Client: A tryptophan on a strand marks this site on a NUDIX hydrolase from Alphaproteobacteria, the target of a 93-residue minibinder.

The target is: MRRCGEAPLKGVAYRDRPGAYGVLLLDGDVLLAAQNGALLLPGGGIDPGESPVRALHREVREETGWRIGAPARLAVFARYCWLPEYHYHARKVQHIYVARPIRPLGPPSEPDHVAVWMRAARAVDLLAVEGEARALEAALRRPRLSRP

The starting binder is: GWEEIIARNKARAEALLPPGDQAVKDRTERAFAKIYKHVKKALATGQPKKSAQFDLILIYDKGASPLAGDPKTKPVRDVFSDLLDELLPVILA

Here is the predicted structure of the unmutated complex.
């Protein structure tokens, strides 16, 4: 599995944290989540007993308020980071999907998240996580994956 | 300069407003006013570049994101995208 970002710290225990994240494309624009001064793909950890696709729909609804269409698999990578809200070091396994935003269902229900729309090509340069930026870039090069 | 960038794109957006939609018109006008105030303040005070960039993205988004999902607003949303592309180098310089 490809690693993006910093290598793991020596002597530090990391917990595996699988998650589902979306490249959410509509008409050349991308739907992102802004949190703590960073632009990120909407998504998060997969709950016990939850499929990755169900997790993606749930997390996108919580963080952006949007309904999305059927997602397609795009990429997977691991990154090593500190999770301040959970107080542990994680090996995040990020499963990236492409999906079409369908319509807003209401405001985001997750505090500290702001839904942000922008030109997808611009977002490649602004996303805080390298692997997320590469996944977005790959989606833009594969027209069949970026089409509804 | 940056004042001309904002003025030019404001005129473009005004020409592309959906006819008769006062809510979109008012939101667009407020977004341009907030963008103008932010850029002026950031340059005058020497706000740290990364913080000024992130604040500009959030202010730009208030103009663009509430318009998302409606095909009639795509032309105005594209103007905001162009505006962001033109203003980011100014903030980062």
């Amino acid at each position: 599995m490809r690693r993006c970002g910093e290598a793991p710290l020596k002597g530090v225990a990391y917990r595996d944290r699988p998650g589902a994240y979306g490249v959410l494309l509509l008409d050349g624009d991308v739907l992102l989540a802004a949190q703590n001064g960073a632009l990120l793909l909407p998504g998060g950890g997969i709950d016990p007993g939850e499929s990755p696709v169900r997790a993606l729909h749930r997390e996108v609804r919580e963080e952006t308020g949007w309904r999305i269409g059927a997602p397609a698999r795009l990429a997977v990578f691991a990154r090593y980071c500190w999770l301040p809200e959970y107080h542990y070091h994680a090996r995040k396994v990020q499963h990236i999907y492409v999906a079409r935003p369908i319509r807003p269902l209401g405001p985001p229900s997750e505090p500290d998240h702001v839904a942000v729309w922008m030109r997808a090509a611009r977002a490649v340069d602004l996303l805080a996580v390298e692997g997320e930026a590469r996944a977005l870039e790959a989606a833009l090069r594969r027209p069949r994956l970026s089409r509804p | 300069g940056w004042e001309e960038i904002i003025a030019r794109n404001k005129a473009r957006a005004e020409a592309l407003l959906p006819p008769g939609d006062q809510a979109v018109k008012d939101r667009t006008e407020r977004a341009f006013a907030k963008i103008y105030k932010h850029v002026k303040k950031a340059l005058a005070t020497g706000q740290p570049k990364k913080s000024a960039q992130f604040d500009l993205i959030l202010i730009y988004d208030k103009g663009a994101s509430p318009l998302a999902g409606d095909p009639k607003t795509k032309p105005v949303r594209d103007v905001f995208s162009d505006l962001l592309d033109e203003l980011l180098p100014v903030i980062l310089a």

Consultant: That tryptophan is target W117, and binder helices 3 and 4 lie against the surface around it. The structures and binding effects are all computed rather than measured, and could be mistaken.

Client: Each trial alters the best binder so far, the parent sequence. Tell me whether D85Q affects binding.

Consultant: It seems to: predicted binding weakens. On helix 4, D85 forms salt bridges with target R119 and R122. The variant has no reliable pose, but neutral glutamine presumably gives up that attraction.

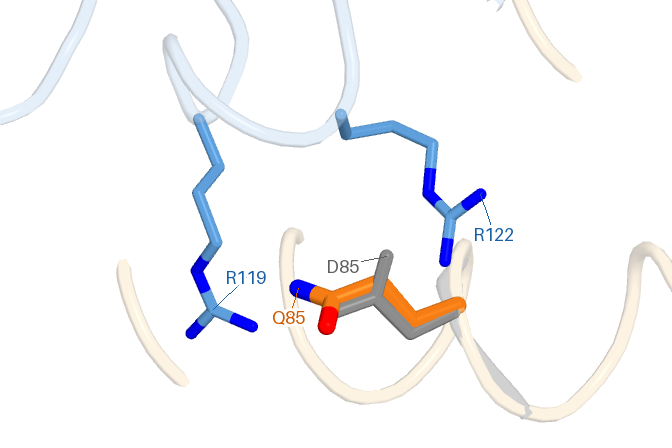
D85Q overlaid on the parent's pose, with the old side chain gray, the new one orange, and target R119 and R122 blue. Each close-up shows one of several predicted models, with close polar atoms joined by dashes; some don't hold up in repeat predictions, and the text doesn't count them.

Client: Is binding better after S65K+A68L, or not?

Consultant: It's predicted to be worse. On helix 3, S65 hydrogen-bonds to the backbone of target W117, and A68 rests against that residue. Larger side chains may crowd it, but the variant's placement is uncertain and neither change is isolated.

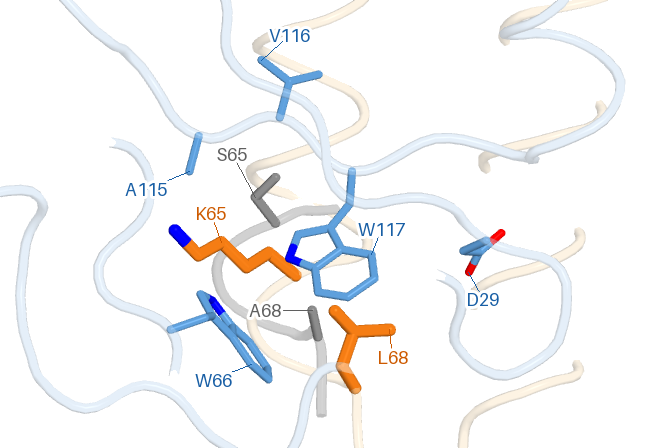
S65K+A68L beside target D29, W66, V116 and W117.

Client: Would I57T outcompete the parent sequence?

Consultant: No, it's expected to lose. I57, on helix 3, presses against target L39. No clear pose emerges, though smaller, more polar threonine probably covers that leucine less well.

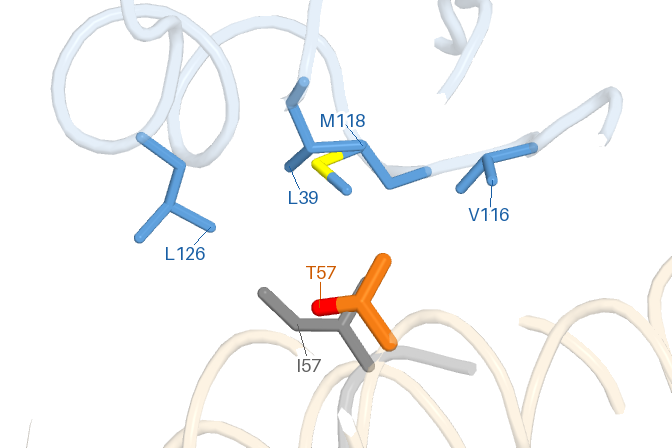
I57T with target L39, V116, M118 and L126.

Client: True or false: D82N would outperform the parent sequence.

Consultant: False, it's predicted to underperform. D82, on helix 4, pairs with target R119. The new contacts are uncertain, but asparagine is similar in size and neutral, suggesting that charge matters.

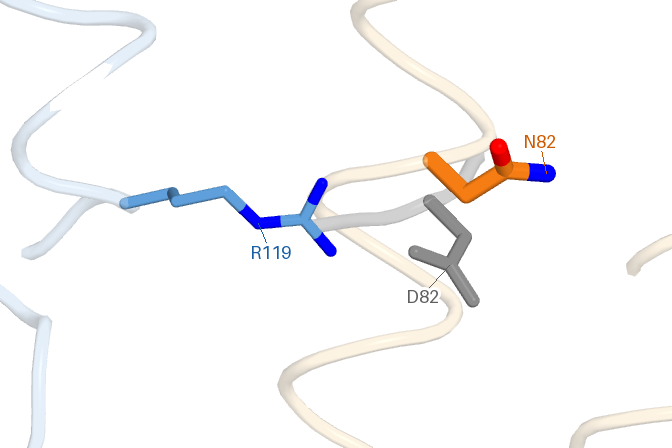
D82N beside target R119.

Client: Would D82W bind better or worse?

Consultant: Worse, by prediction, with no dependable pose. Tryptophan adds bulk, but like asparagine it cannot form a salt bridge with target R119, which could explain both results.

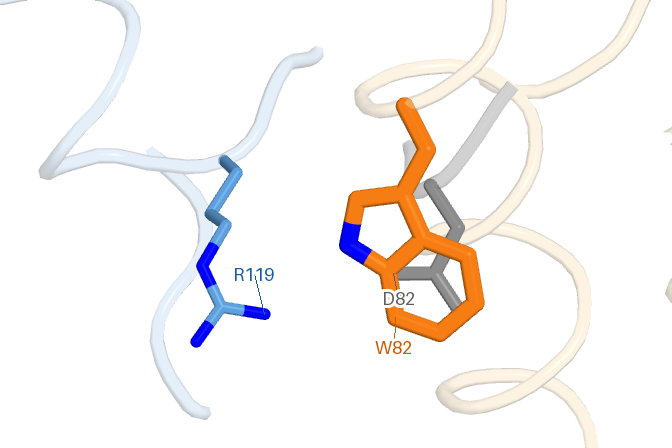
D82W beside target R119.

Client: Explain whether K74R+L88N gains or loses affinity.

Consultant: It loses much of its predicted affinity. On helix 4, K74 bonds to target D27's backbone and pairs with target D29, while L88 touches target L126. Arginine alters the geometry and asparagine removes hydrophobic surface. Either could be responsible, and the pose is unresolved.

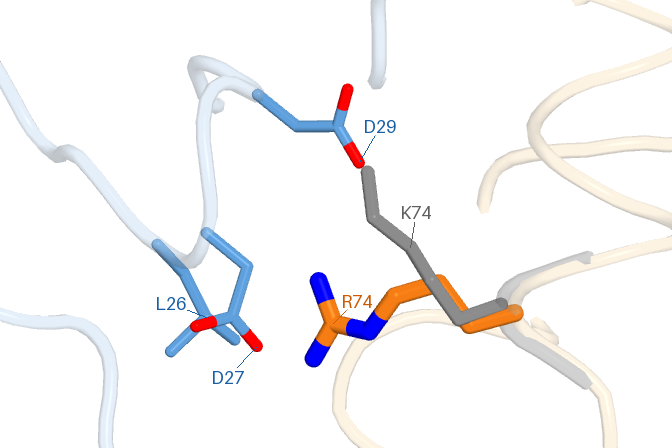
K74R overlaid on the parent's pose, near target L26, D27 and D29.

Client: Tell me whether D78I affects binding.

Consultant: It seems to: modelled binding weakens sharply. D78, on helix 4, sits near the similarly charged target D29, so removing its charge looks helpful. The contacts don't explain the loss, and the variant cannot be placed reliably.

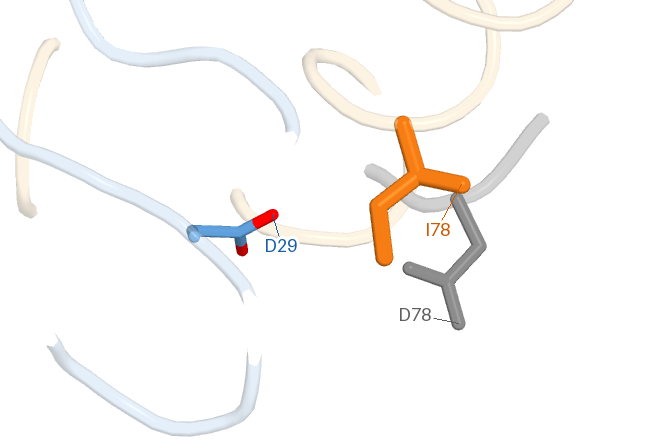
D78I beside target D29.

Client: Is binding better after L58V+A68R, or not?

Consultant: Better, yes, in the prediction, so this replaces the start as the parent sequence. On helix 3, R68 keeps alanine's contact with target W117, reaches target W66 and forms a salt bridge with target D29. L58 only grazes target A34, and V58 makes no steady contact.

Elsewhere, binder I57 gains target M118, while binder S65 and K74 lose their bonds to the target backbone and binder R77 loses its salt bridge to D29. Arginine's reach plausibly helps, but the trial doesn't separate the two changes.

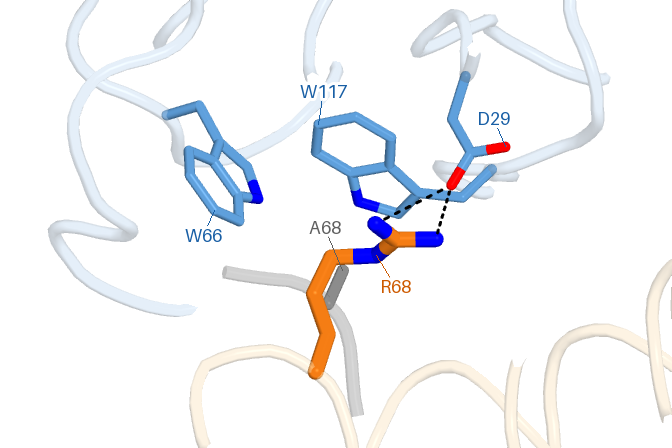
A68R with target D29, W66 and W117.

Client: Would R68I+D82N outcompete that parent sequence?

Consultant: No, it's expected to lose heavily, with no trustworthy pose. The changes remove the charges that pair with target D29 and R119. D82N alone is already unfavorable in the starting binder, so R68I's share is unclear.

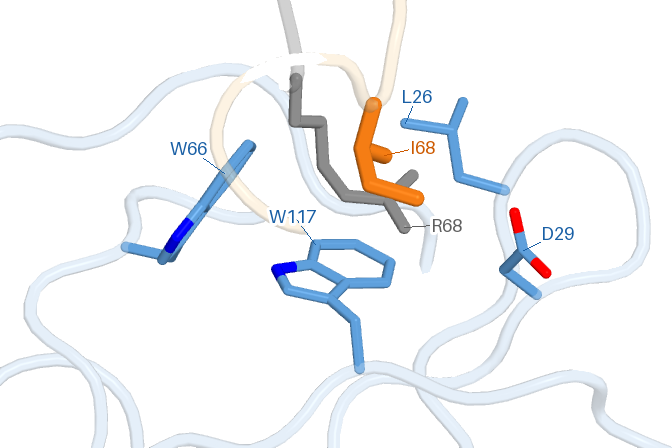
R68I with target L26, D29, W66 and W117.

Client: True or false: S65D would outperform the parent sequence.

Consultant: False, its computed binding is far weaker. S65 now only brushes target W117, so lost contact explains little. The variant's pose is uncertain, but a charge may be costly beside that aromatic ring.

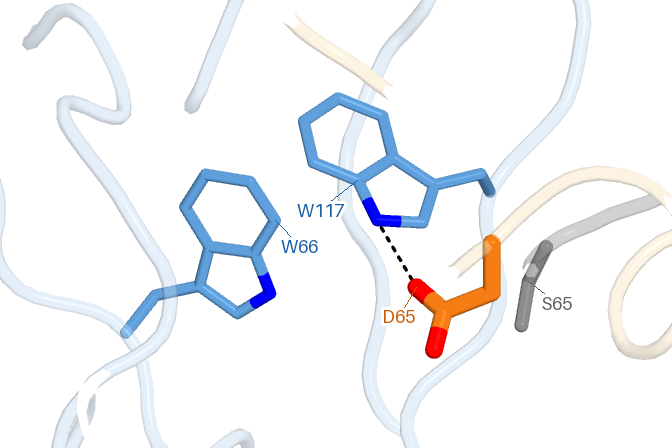
S65D beside target W66 and W117.

Client: Would D61G bind better or worse?

Consultant: Far better, by prediction, and it carries forward. On helix 3, D61 touches target V116 and hydrogen-bonds to target W117's backbone, whereas glycine just skims target A115 and V116. However, binder Y60 gains target V116, binder K62 gains target V114, and binder I57 trades target M118 for L126. Removing a charged side chain may let the helix settle against this hydrophobic strand.

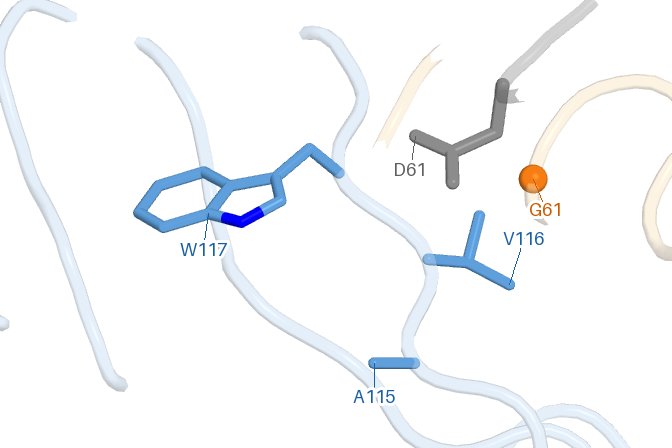
D61G with target A115, V116 and W117.

Client: Explain whether R77F gains or loses affinity.

Consultant: It gains predicted affinity and joins the parent sequence. R77, on helix 4, has no steady partner by now, while phenylalanine lies against target W117, probably a good aromatic match. Binder Y60 and S65 also gain packing against W117, and S65 against target V116. Binder I57 loses target L126, and binder R68 loses packing against target D29 and W66.

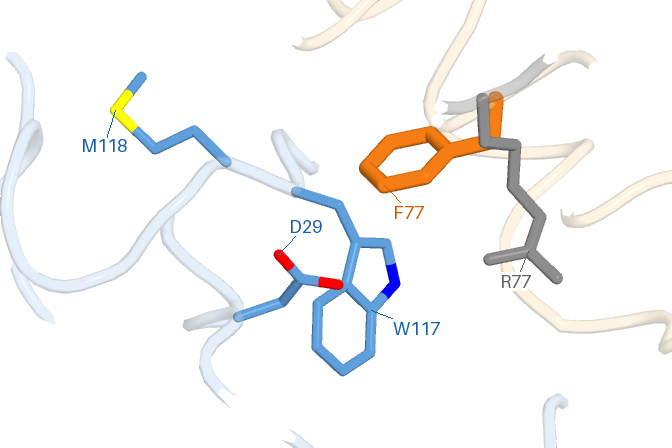
R77F with target D29, W117 and M118.

Client: Tell me whether F77Y+L84D affects binding.

Consultant: It seems to: predicted binding falls steeply. F77 meets target W117, and L84, also on helix 4, meets target M118. Adding a hydroxyl and a charge may spoil these nonpolar contacts, but the pose is unclear and neither change is tested alone.

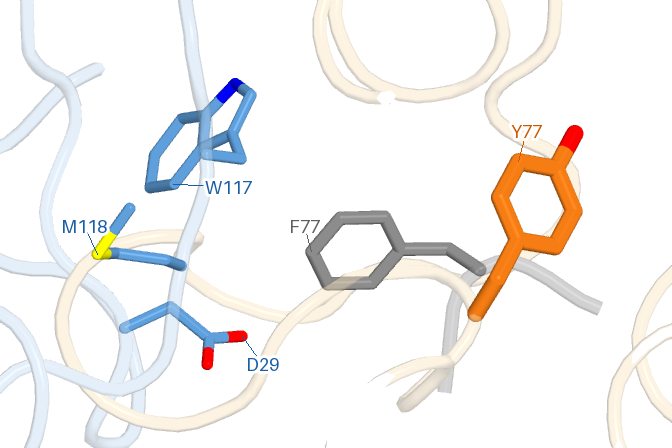
F77Y overlaid on the parent's pose, near target D29, W117 and M118.

Client: Is binding better after R68Y, or not?

Consultant: Not better; it's predicted to be about the same, so R68 stays. Both residues hydrogen-bond to target L26's backbone and touch target W117. Tyrosine replaces the salt bridge to target D29 with a hydrogen bond and adds contact with target W66, suggesting that positive charge is optional here.

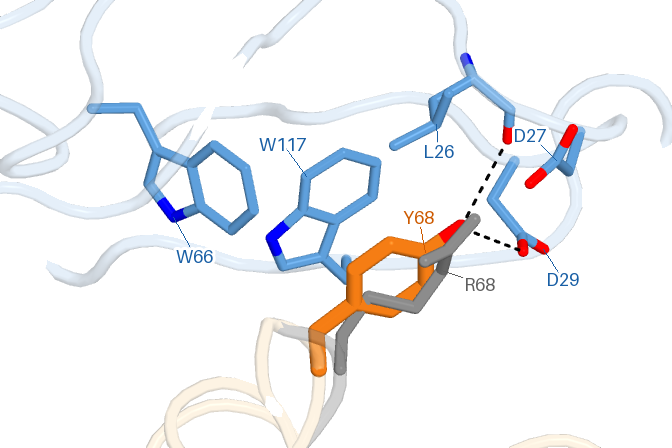
R68Y with target L26, D29, W66 and W117.

Client: Would F77M outcompete the parent sequence?

Consultant: No, it's expected to lose. Methionine only grazes target W117 and D29, so a flexible chain seems a poor substitute for the ring. Binder R68 gains a salt bridge to target D27 and binder L88 reaches target L126, apparently without compensating.

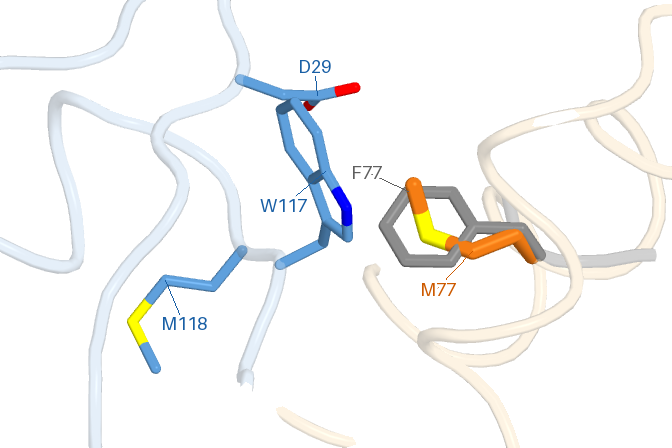
F77M with target D29, W117 and M118.

Client: Which design ranks highest overall?

Consultant: L58V+D61G+A68R+R77F, which has a confidently modelled interface and is predicted to bind far better than the start.

Its sequence is: GWEEIIARNKARAEALLPPGDQAVKDRTERAFAKIYKHVKKALATGQPKKSAQFDLIVIYGKGASPLRGDPKTKPVFDVFSDLLDELLPVILA

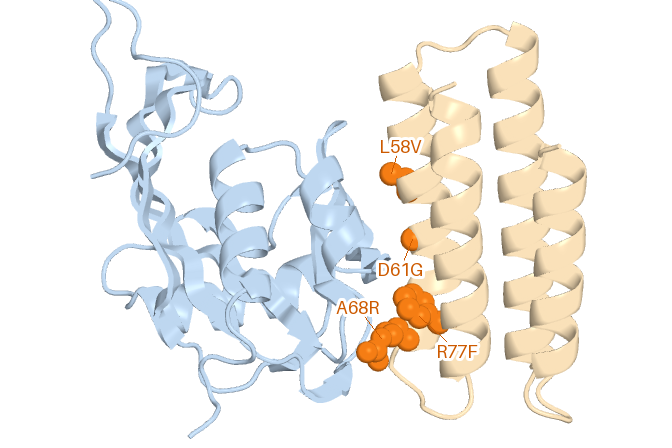
The final complex, with the target pale blue, the binder pale orange and side chains differing from the start as orange spheres.

Client: What does this target want from a binder?

Consultant: The predictions favor surrounding target W117 with binder Y60, a small S65, phenylalanine at 77, and arginine or tyrosine at 68, which also reaches target D29. They favor glycine at binder 61 against the strand, and aspartates at 82 and 85 facing the target's R119 and R122 patch. Hydrophobic binder F54, I57 and L84 cover target A34, L39 and M118, respectively.

In the binder, they discourage neutralizing those aspartates, and placing threonine at 57, aspartate at 65, methionine at 77 or isoleucine at 78. The evidence against polar residues at 84 and 88 is less certain, because it comes only from paired changes.